Substitutions in a nanobody designed against a Flavobacteriaceae phosphoglycerate mutase

The target was phosphoglycerate mutase from Flavobacteriaceae, possibly a single domain of it.

Target sequence: MRYLLLVLSIICFSCGNDTKQATVSEETTTTTYYLIRHAEKDRNTTDNPELTEQGKKRAAHWADHFKNIDLDAVYSTNYKRTLATAAPTAQKKGLTVQQYDPTKLYDENFQKATFGKNVLIVGHSNTTPTFVNTILGDHRYGDIPDTENGMLYTVWVHDNGTKAVREEKIPVN

Starting nanobody, numbered sequentially along the chain: QVQLQESGGGLVQAGGSLRLSCAVSGISVSKALMYWYRQAPGKQRELVAIITATGITVYADSAKGRFTISRDNTKNTVYLQMDNLKPEDTAVYYCNAFAEDRNYWGQGTQVTVSS

This is the structural model for those sequences.
Amino acid sequence: MRYLLLVLSIICFSCGNDTKQATVSEETTTTTYYLIRHAEKDRNTTDNPELTEQGKKRAAHWADHFKNIDLDAVYSTNYKRTLATAAPTAQKKGLTVQQYDPTKLYDENFQKATFGKNVLIVGHSNTTPTFVNTILGDHRYGDIPDTENGMLYTVWVHDNGTKAVREEKIPVN
Amino acid sequence: QVQLQESGGGLVQAGGSLRLSCAVSGISVSKALMYWYRQAPGKQRELVAIITATGITVYADSAKGRFTISRDNTKNTVYLQMDNLKPEDTAVYYCNAFAEDRNYWGQGTQVTVSS
Repeated sequence: MRYLLLVLSIICFSCGNDTKQATVSEETTTTTYYLIRHAEKDRNTTDNPELTEQGKKRAAHWADHFKNIDLDAVYSTNYKRTLATAAPTAQKKGLTVQQYDPTKLYDENFQKATFGKNVLIVGHSNTTPTFVNTILGDHRYGDIPDTENGMLYTVWVHDNGTKAVREEKIPVN
Repeated sequence: QVQLQESGGGLVQAGGSLRLSCAVSGISVSKALMYWYRQAPGKQRELVAIITATGITVYADSAKGRFTISRDNTKNTVYLQMDNLKPEDTAVYYCNAFAEDRNYWGQGTQVTVSS
């Protein structure tokens, strides 16, 4: 995790004997969450489906997408499709995939474990946007359409309490 | 066998209040991700409120400040308190539970807000 130091400019007041004031930037800590849905699943299996060949291709593409993005942790729900989506990225980063309970989104323990880190979170069409909304504290995103497997949500959480979010589609060629 | 049964809907004048209930059997509401959705005629189903298994709540903009989701673990029931109701709140309201990679839906309860 890299901390960004902000140096506030020196402020001079415009009276004739002005005393220059130096403002020192405070060290700020940003937690960055990258949230994705599992890749394409086998629709011929109703219980805990595996990825299709297209899903395996997308999982590898996620690893390529993150190759130049620092990650400190990778989380997944405990299903074949989500674990298989997370695995190529975790392997390239030398990280183990940690499991989370999709009913306990953004709870106190998760916040403590991820503070100041860059974190990939793999979930489902409903729970992934719910996780984003829970981090934001506001309903911003609905369920991911059933046919959409390339959505990436990036959430920045700054230790001053401010948050930012970005939604983008990442294509697979 | 998981079952969700909504109740508490009805006809109410604008500015009024209703409390919806979702009685749940077969799973514990304390171990589920619980949702309220609504669907007005001719519109897509939309989120109203969420309560997580650890009690974190999230509201849609249309509900914020007027609606409150809560739960009673001893009754295994989730509630939606709706205050200051508007005609645009007229819809069928659905309870949904997500647990163990499954979504469970209630049958819905009609809320009609007259002007």

All structures and binding effects reported here were computed, and none was measured.

The first mutant, Phe98Leu, was expected to reduce affinity greatly relative to the starting design. Phe98, in the nanobody's CDR3, had rested against target Pro102 and Thr127, and with leucine there the complex could not be modelled reliably. Leucine is hydrophobic but smaller and not flat, so the site may need the broad face of an aromatic ring. The starting design remained the running best.

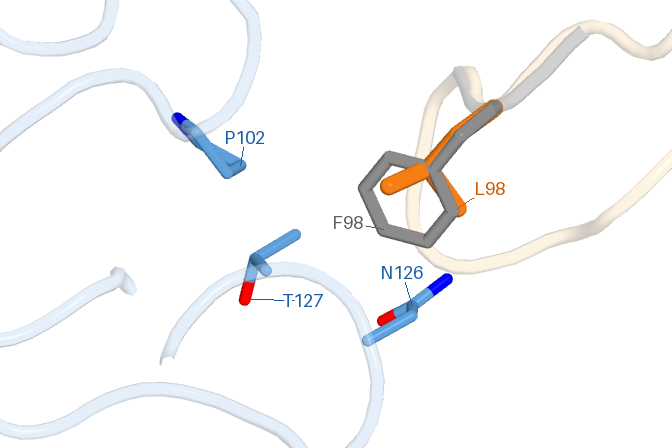
Phe98Leu near target Pro102, Asn126 and Thr127, with the old side chain in gray, the new one in orange and target residues in blue. Only one of the repeated predictions is pictured each time, with dashes for its possible hydrogen bonds; the description keeps to bonds found in a majority of the models.

The double mutant Leu33Phe/Tyr35His in CDR1 was also expected to lower affinity sharply. Leu33 had lain against target Thr103, Leu105 and Thr130, while Tyr35 had formed a hydrogen bond to Thr130. No dependable binding arrangement emerged for the mutant. Phenylalanine might crowd the site and histidine might fall short of the threonine, but this mutant could not separate the two effects.

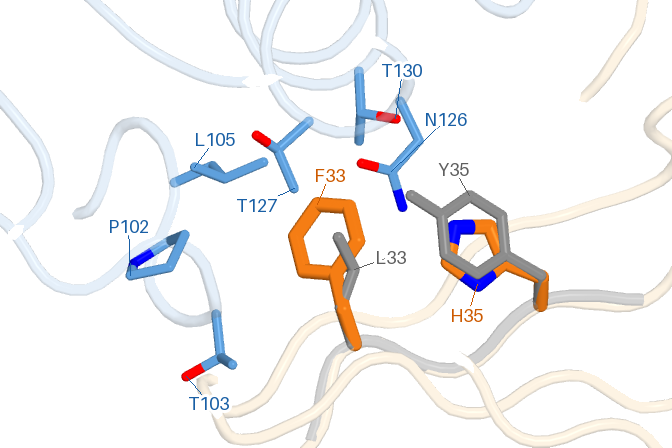
Leu33Phe/Tyr35His overlaid on the earlier design's pose, near target Thr103, Leu105 and Thr130.

A large loss of affinity was predicted for Lys31Asp/Ala32Asn. Both CDR1 residues had only grazed target Thr103, yet the mutant's position on the target became uncertain. Such marginal contacts did not explain the result. The charge reversal or a change in loop shape could have been responsible.

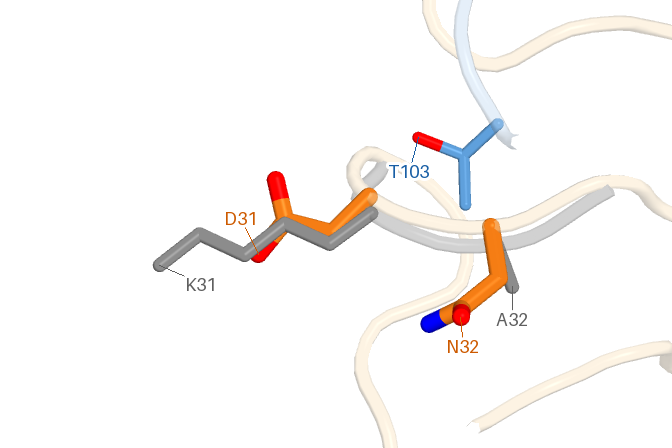
Lys31Asp/Ala32Asn beside target Thr103.

Leu33Val was expected to weaken binding substantially. The contacts of nanobody Leu33 with target Thr103, Leu105 and Thr130 gave way to an unreliable model of the complex. Valine is shorter and branches closer to the backbone, so it may have been unable to fill the space between those residues.

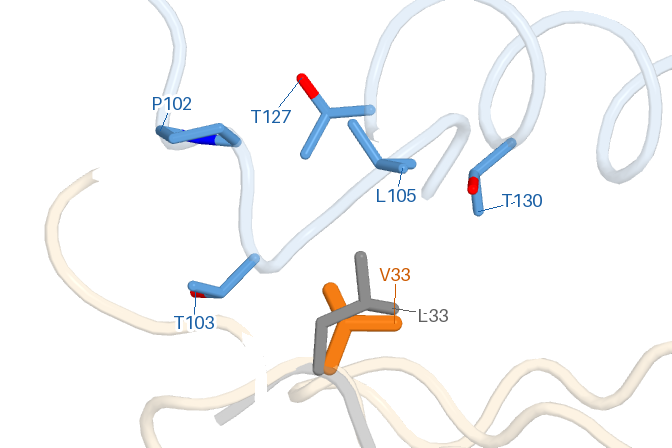
Leu33Val with target Thr103, Leu105 and Thr130.

In CDR2, Thr54Leu was expected to cause a steep drop in affinity. Thr54 had sat against Lys104 and Asp107 in a target loop, and the mutant could not be placed with confidence. A larger, wholly nonpolar side chain was plausibly a poor neighbour for these charged residues. With all the substitutions so far discarded, the starting design was still the running best.

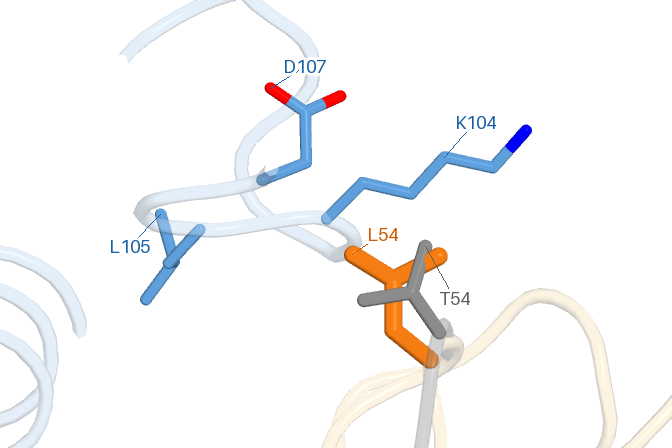
Thr54Leu with target Lys104, Leu105 and Asp107.

Ile50Tyr/Asn103Tyr was expected to enhance affinity greatly. In CDR2, Ile50 had simply leaned on target Thr130. Tyr50 kept that contact and added hydrogen bonds to the backbone of Thr130 and Thr134, along with side-chain bonding to Thr134. In CDR3, Tyr103 retained the hydrogen bond that Asn103 had made to target Asn126 and also lay against that residue.

Tyrosine combines a broad ring with a hydroxyl group, which probably suited these polar, helical parts of the target, although the gain could not be assigned to either substitution alone. Elsewhere, nanobody Tyr35 lost its hydrogen bond to Thr130, and nanobody Val58 lost contact with Asn133. Both substitutions were carried forward in the new running best.

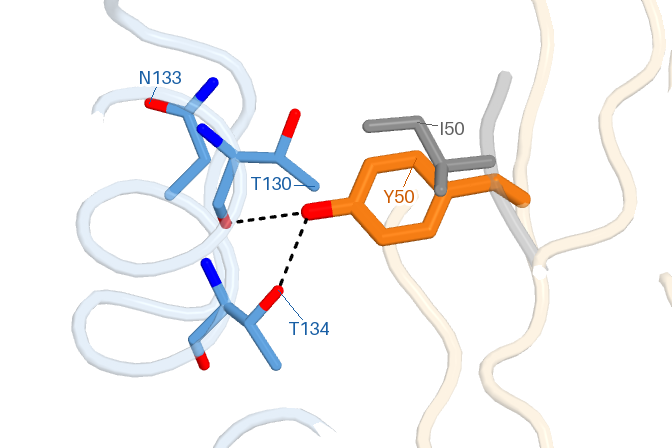
Ile50Tyr with target Thr130, Asn133 and Thr134.

The reversion Tyr50Ile, which left nanobody Tyr103 in place, was expected to reduce affinity greatly against the new running best. Isoleucine has no hydroxyl with which to reproduce the hydrogen bonds to target Thr130 and Thr134, and the model no longer settled on a credible complex. Tyr50 therefore appeared necessary in this background and was retained. Whether it would have sufficed without Tyr103 was not tested.

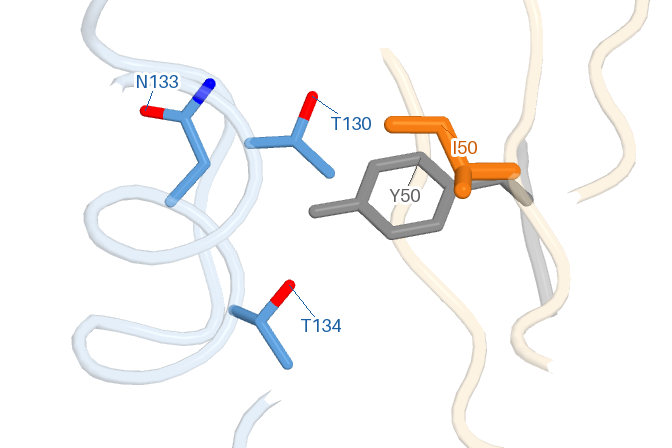
Tyr50Ile with target Thr130, Asn133 and Thr134.

Leu33Phe, now made without a change at position 35, was predicted to lower affinity markedly. In the running best, nanobody Leu33 contacted target Thr103, whereas the phenylalanine mutant had no well-defined placement. Together with the valine result, this suggested a space fitted to leucine, where neither a larger ring nor a shorter chain was suitable.

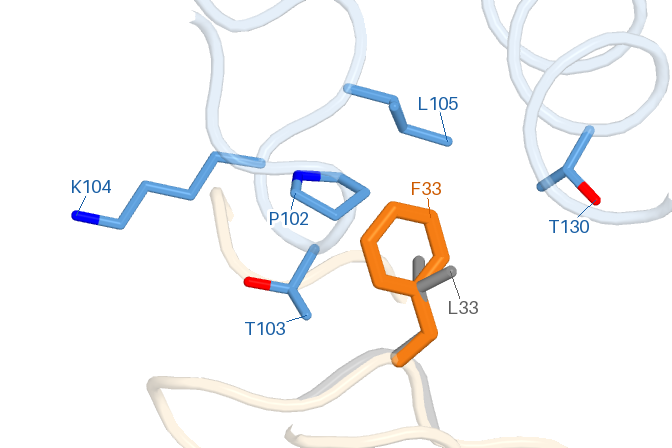
Leu33Phe overlaid on the earlier design's pose, near target Thr103, Leu105 and Thr130.

For Thr52Ser in CDR2, the expected effect was a large reduction in affinity. Thr52 had made only glancing contact with target Thr103, Leu105 and Thr134, but the serine mutant yielded no trustworthy complex. The contacts alone did not account for this. Serine keeps the hydroxyl and lacks the methyl group, which may have helped hold CDR2 in shape.

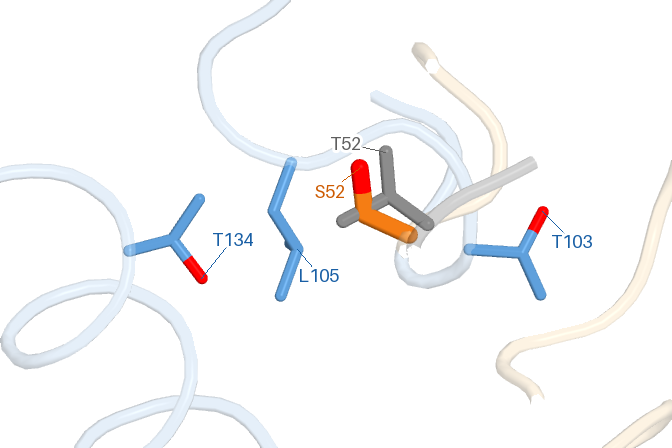
Thr52Ser overlaid on the earlier design's pose, near target Thr103, Leu105 and Thr134.

Thr54Gln was expected to reduce affinity considerably. Like the threonine it replaced, nanobody Gln54 lay against target Lys104 and Asp107, so the contacts offered no explanation. Because polar glutamine and nonpolar leucine both fared poorly, polarity alone was unlikely to be the issue. The position may favor the compact, branched shape of threonine.

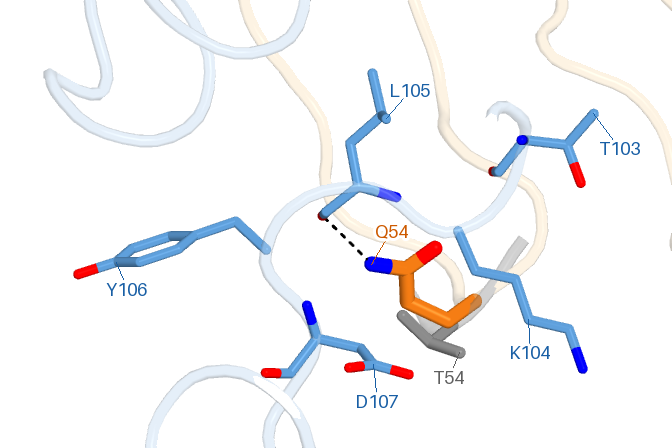
Thr54Gln with target Lys104, Tyr106 and Asp107.

At the neighbouring CDR2 position, Ala53Phe was predicted to weaken binding severely. Ala53 had nestled against target Thr103, and their backbones had been hydrogen-bonded to each other. With phenylalanine, the binding arrangement became uncertain. Backbone pairing requires a close approach of the chains, which a bulky ring may have prevented.

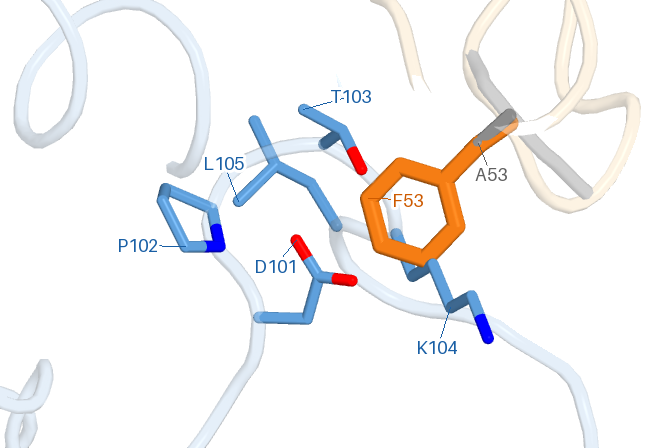
Ala53Phe overlaid on the earlier design's pose, near target Pro102, Thr103 and Lys104.

Ala53Tyr was likewise expected to reduce affinity greatly. The close fit and backbone hydrogen bond between nanobody Ala53 and target Thr103 again gave way to an unreliable model. Adding a hydroxyl to the ring did not help, consistent with size being the obstacle for both aromatic residues.

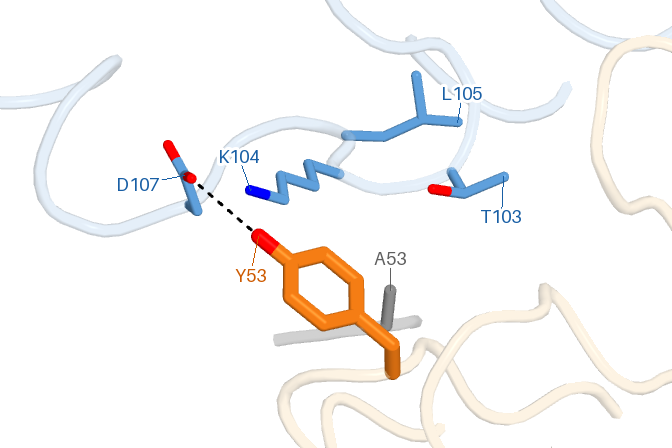
Ala53Tyr with target Thr103, Lys104, Leu105 and Asp107.

A large fall in affinity was expected from Leu33Ile. Nanobody Leu33 had touched target Thr103, and its isomer could not be confidently positioned there. Isoleucine has essentially the same volume as leucine but branches next to the backbone. Taken with valine and phenylalanine, it suggested that shape mattered here as well as size. The running best remained the Ile50Tyr/Asn103Tyr design.

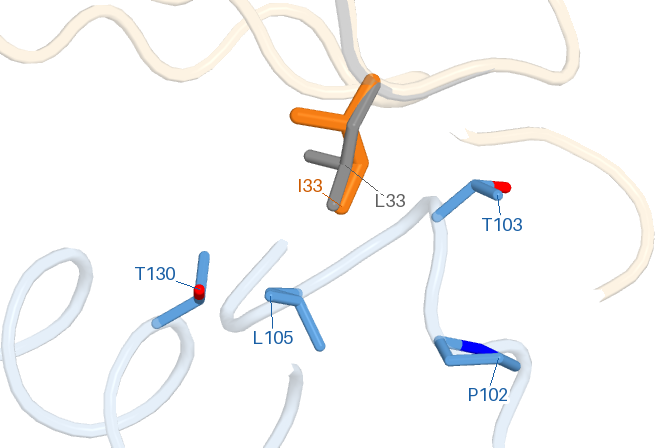
Leu33Ile overlaid on the earlier design's pose, near target Thr103, Leu105 and Thr130.

Phe98Tyr was expected to enhance affinity. In the running best, nanobody Phe98 had contacted target Thr127, and Tyr98 reached both Thr127 and Pro102. The hydrogen bond from nanobody Tyr35 to target Thr130 also returned. The new hydroxyl made no evident hydrogen bond to the target, so the benefit probably came from a better-seated ring, in keeping with the poor result for leucine at this position. The substitution was carried forward, and this mutant became the running best.

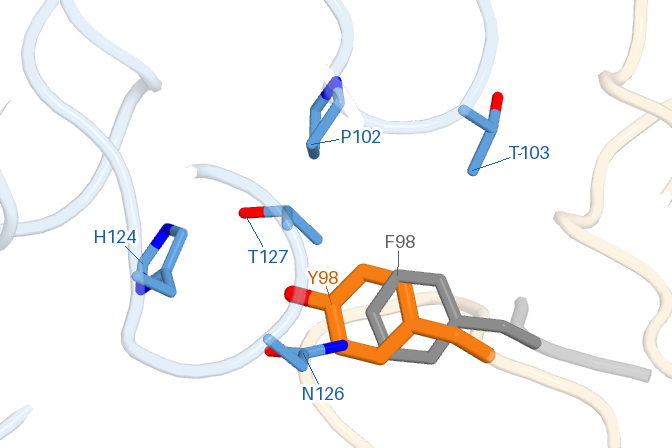
Phe98Tyr with target Pro102, Asn126 and Thr127.

Asp101Val in CDR3 was expected to reduce affinity sharply. Nanobody Asp101 had formed a salt bridge with target Arg81, lain against target Tyr79 and made a backbone hydrogen bond to that tyrosine. Val101 still touched Tyr79, but the salt bridge and hydrogen bond were gone. Nonpolar contact evidently could not replace these polar interactions, and aspartate was retained.

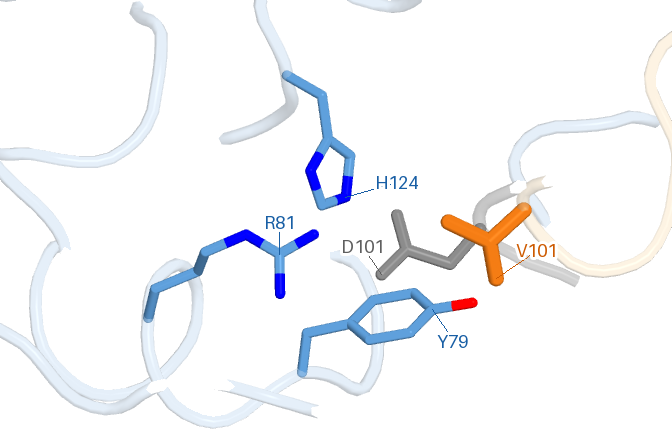
Asp101Val with target Tyr79, Arg81 and His124.

With Tyr103Arg, affinity was expected to increase over the running best. Nanobody Tyr103 had rested against target Asn126 and formed a hydrogen bond to it. Arg103 gave up that bond but stayed in contact with Asn126 and formed a salt bridge with target Asp143. Nanobody Tyr35 also gained close contact with target Thr130. Arginine's long chain and positive tip probably allowed it to cover the asparagine while reaching the acidic residue, and the substitution was kept.

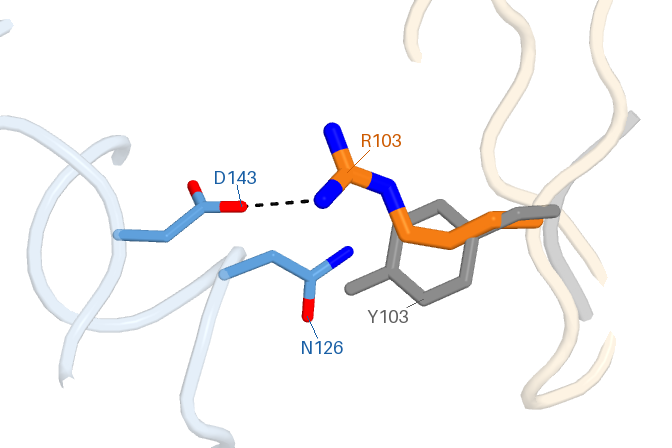
Tyr103Arg with target Asn126 and Asp143.

The best design overall was thus Ile50Tyr/Phe98Tyr/Asn103Arg relative to the starting nanobody. Its interface was modelled with confidence, and it was expected to have much higher affinity than the starting design.

Final nanobody: QVQLQESGGGLVQAGGSLRLSCAVSGISVSKALMYWYRQAPGKQRELVAYITATGITVYADSAKGRFTISRDNTKNTVYLQMDNLKPEDTAVYYCNAYAEDRRYWGQGTQVTVSS

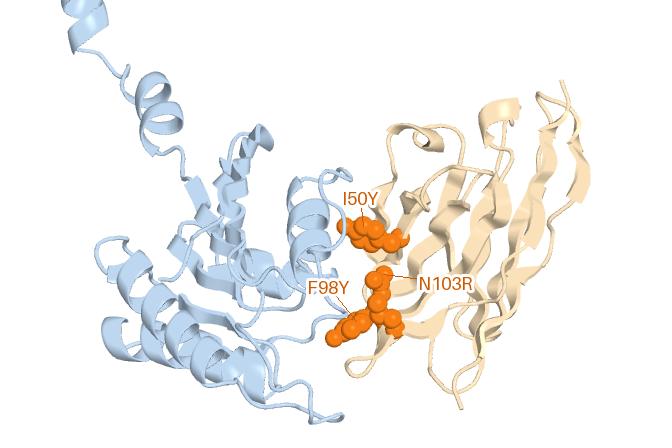
The whole final complex, with the target in pale blue, the nanobody in pale orange and side chains that differ from the start as orange spheres.

Taken together, the predictions favored tyrosines facing the target's polar helical surface. Nanobody Tyr50 supplied hydrogen bonds to target Thr130 and Thr134, and Tyr98 laid an aromatic ring against Pro102, Asn126 and Thr127. Tyr35 also bonded to Thr130, although it was never varied alone. In CDR3, the predictions favored complementary charges, with aspartate at nanobody position 101 for target Arg81 and arginine at position 103 for target Asp143.

Against the target loop from Thr103 to Asp107, the preference was for a close fit of modestly sized side chains. This meant leucine at nanobody position 33, threonine at 52 and 54, and alanine at 53, where the backbones paired. Nanobody Ile56 lay against target Thr134, while framework residues Leu47, Val58 and Lys64 met the loop containing target Asp138 and His139. Nanobody Asp61 sat near the like charge of Asp138. None of these five positions was varied, so their preferences remained unknown.

The predictions argued against aromatic bulk at nanobody positions 33 and 53, longer side chains at 54, and loss of the ring at 98, the tyrosine at 50 or the acid at 101. They also disfavored the paired change at 31 and 32, and even conservative replacements at 33 and 52, so light contact with the target was no sign that a residue could be changed freely.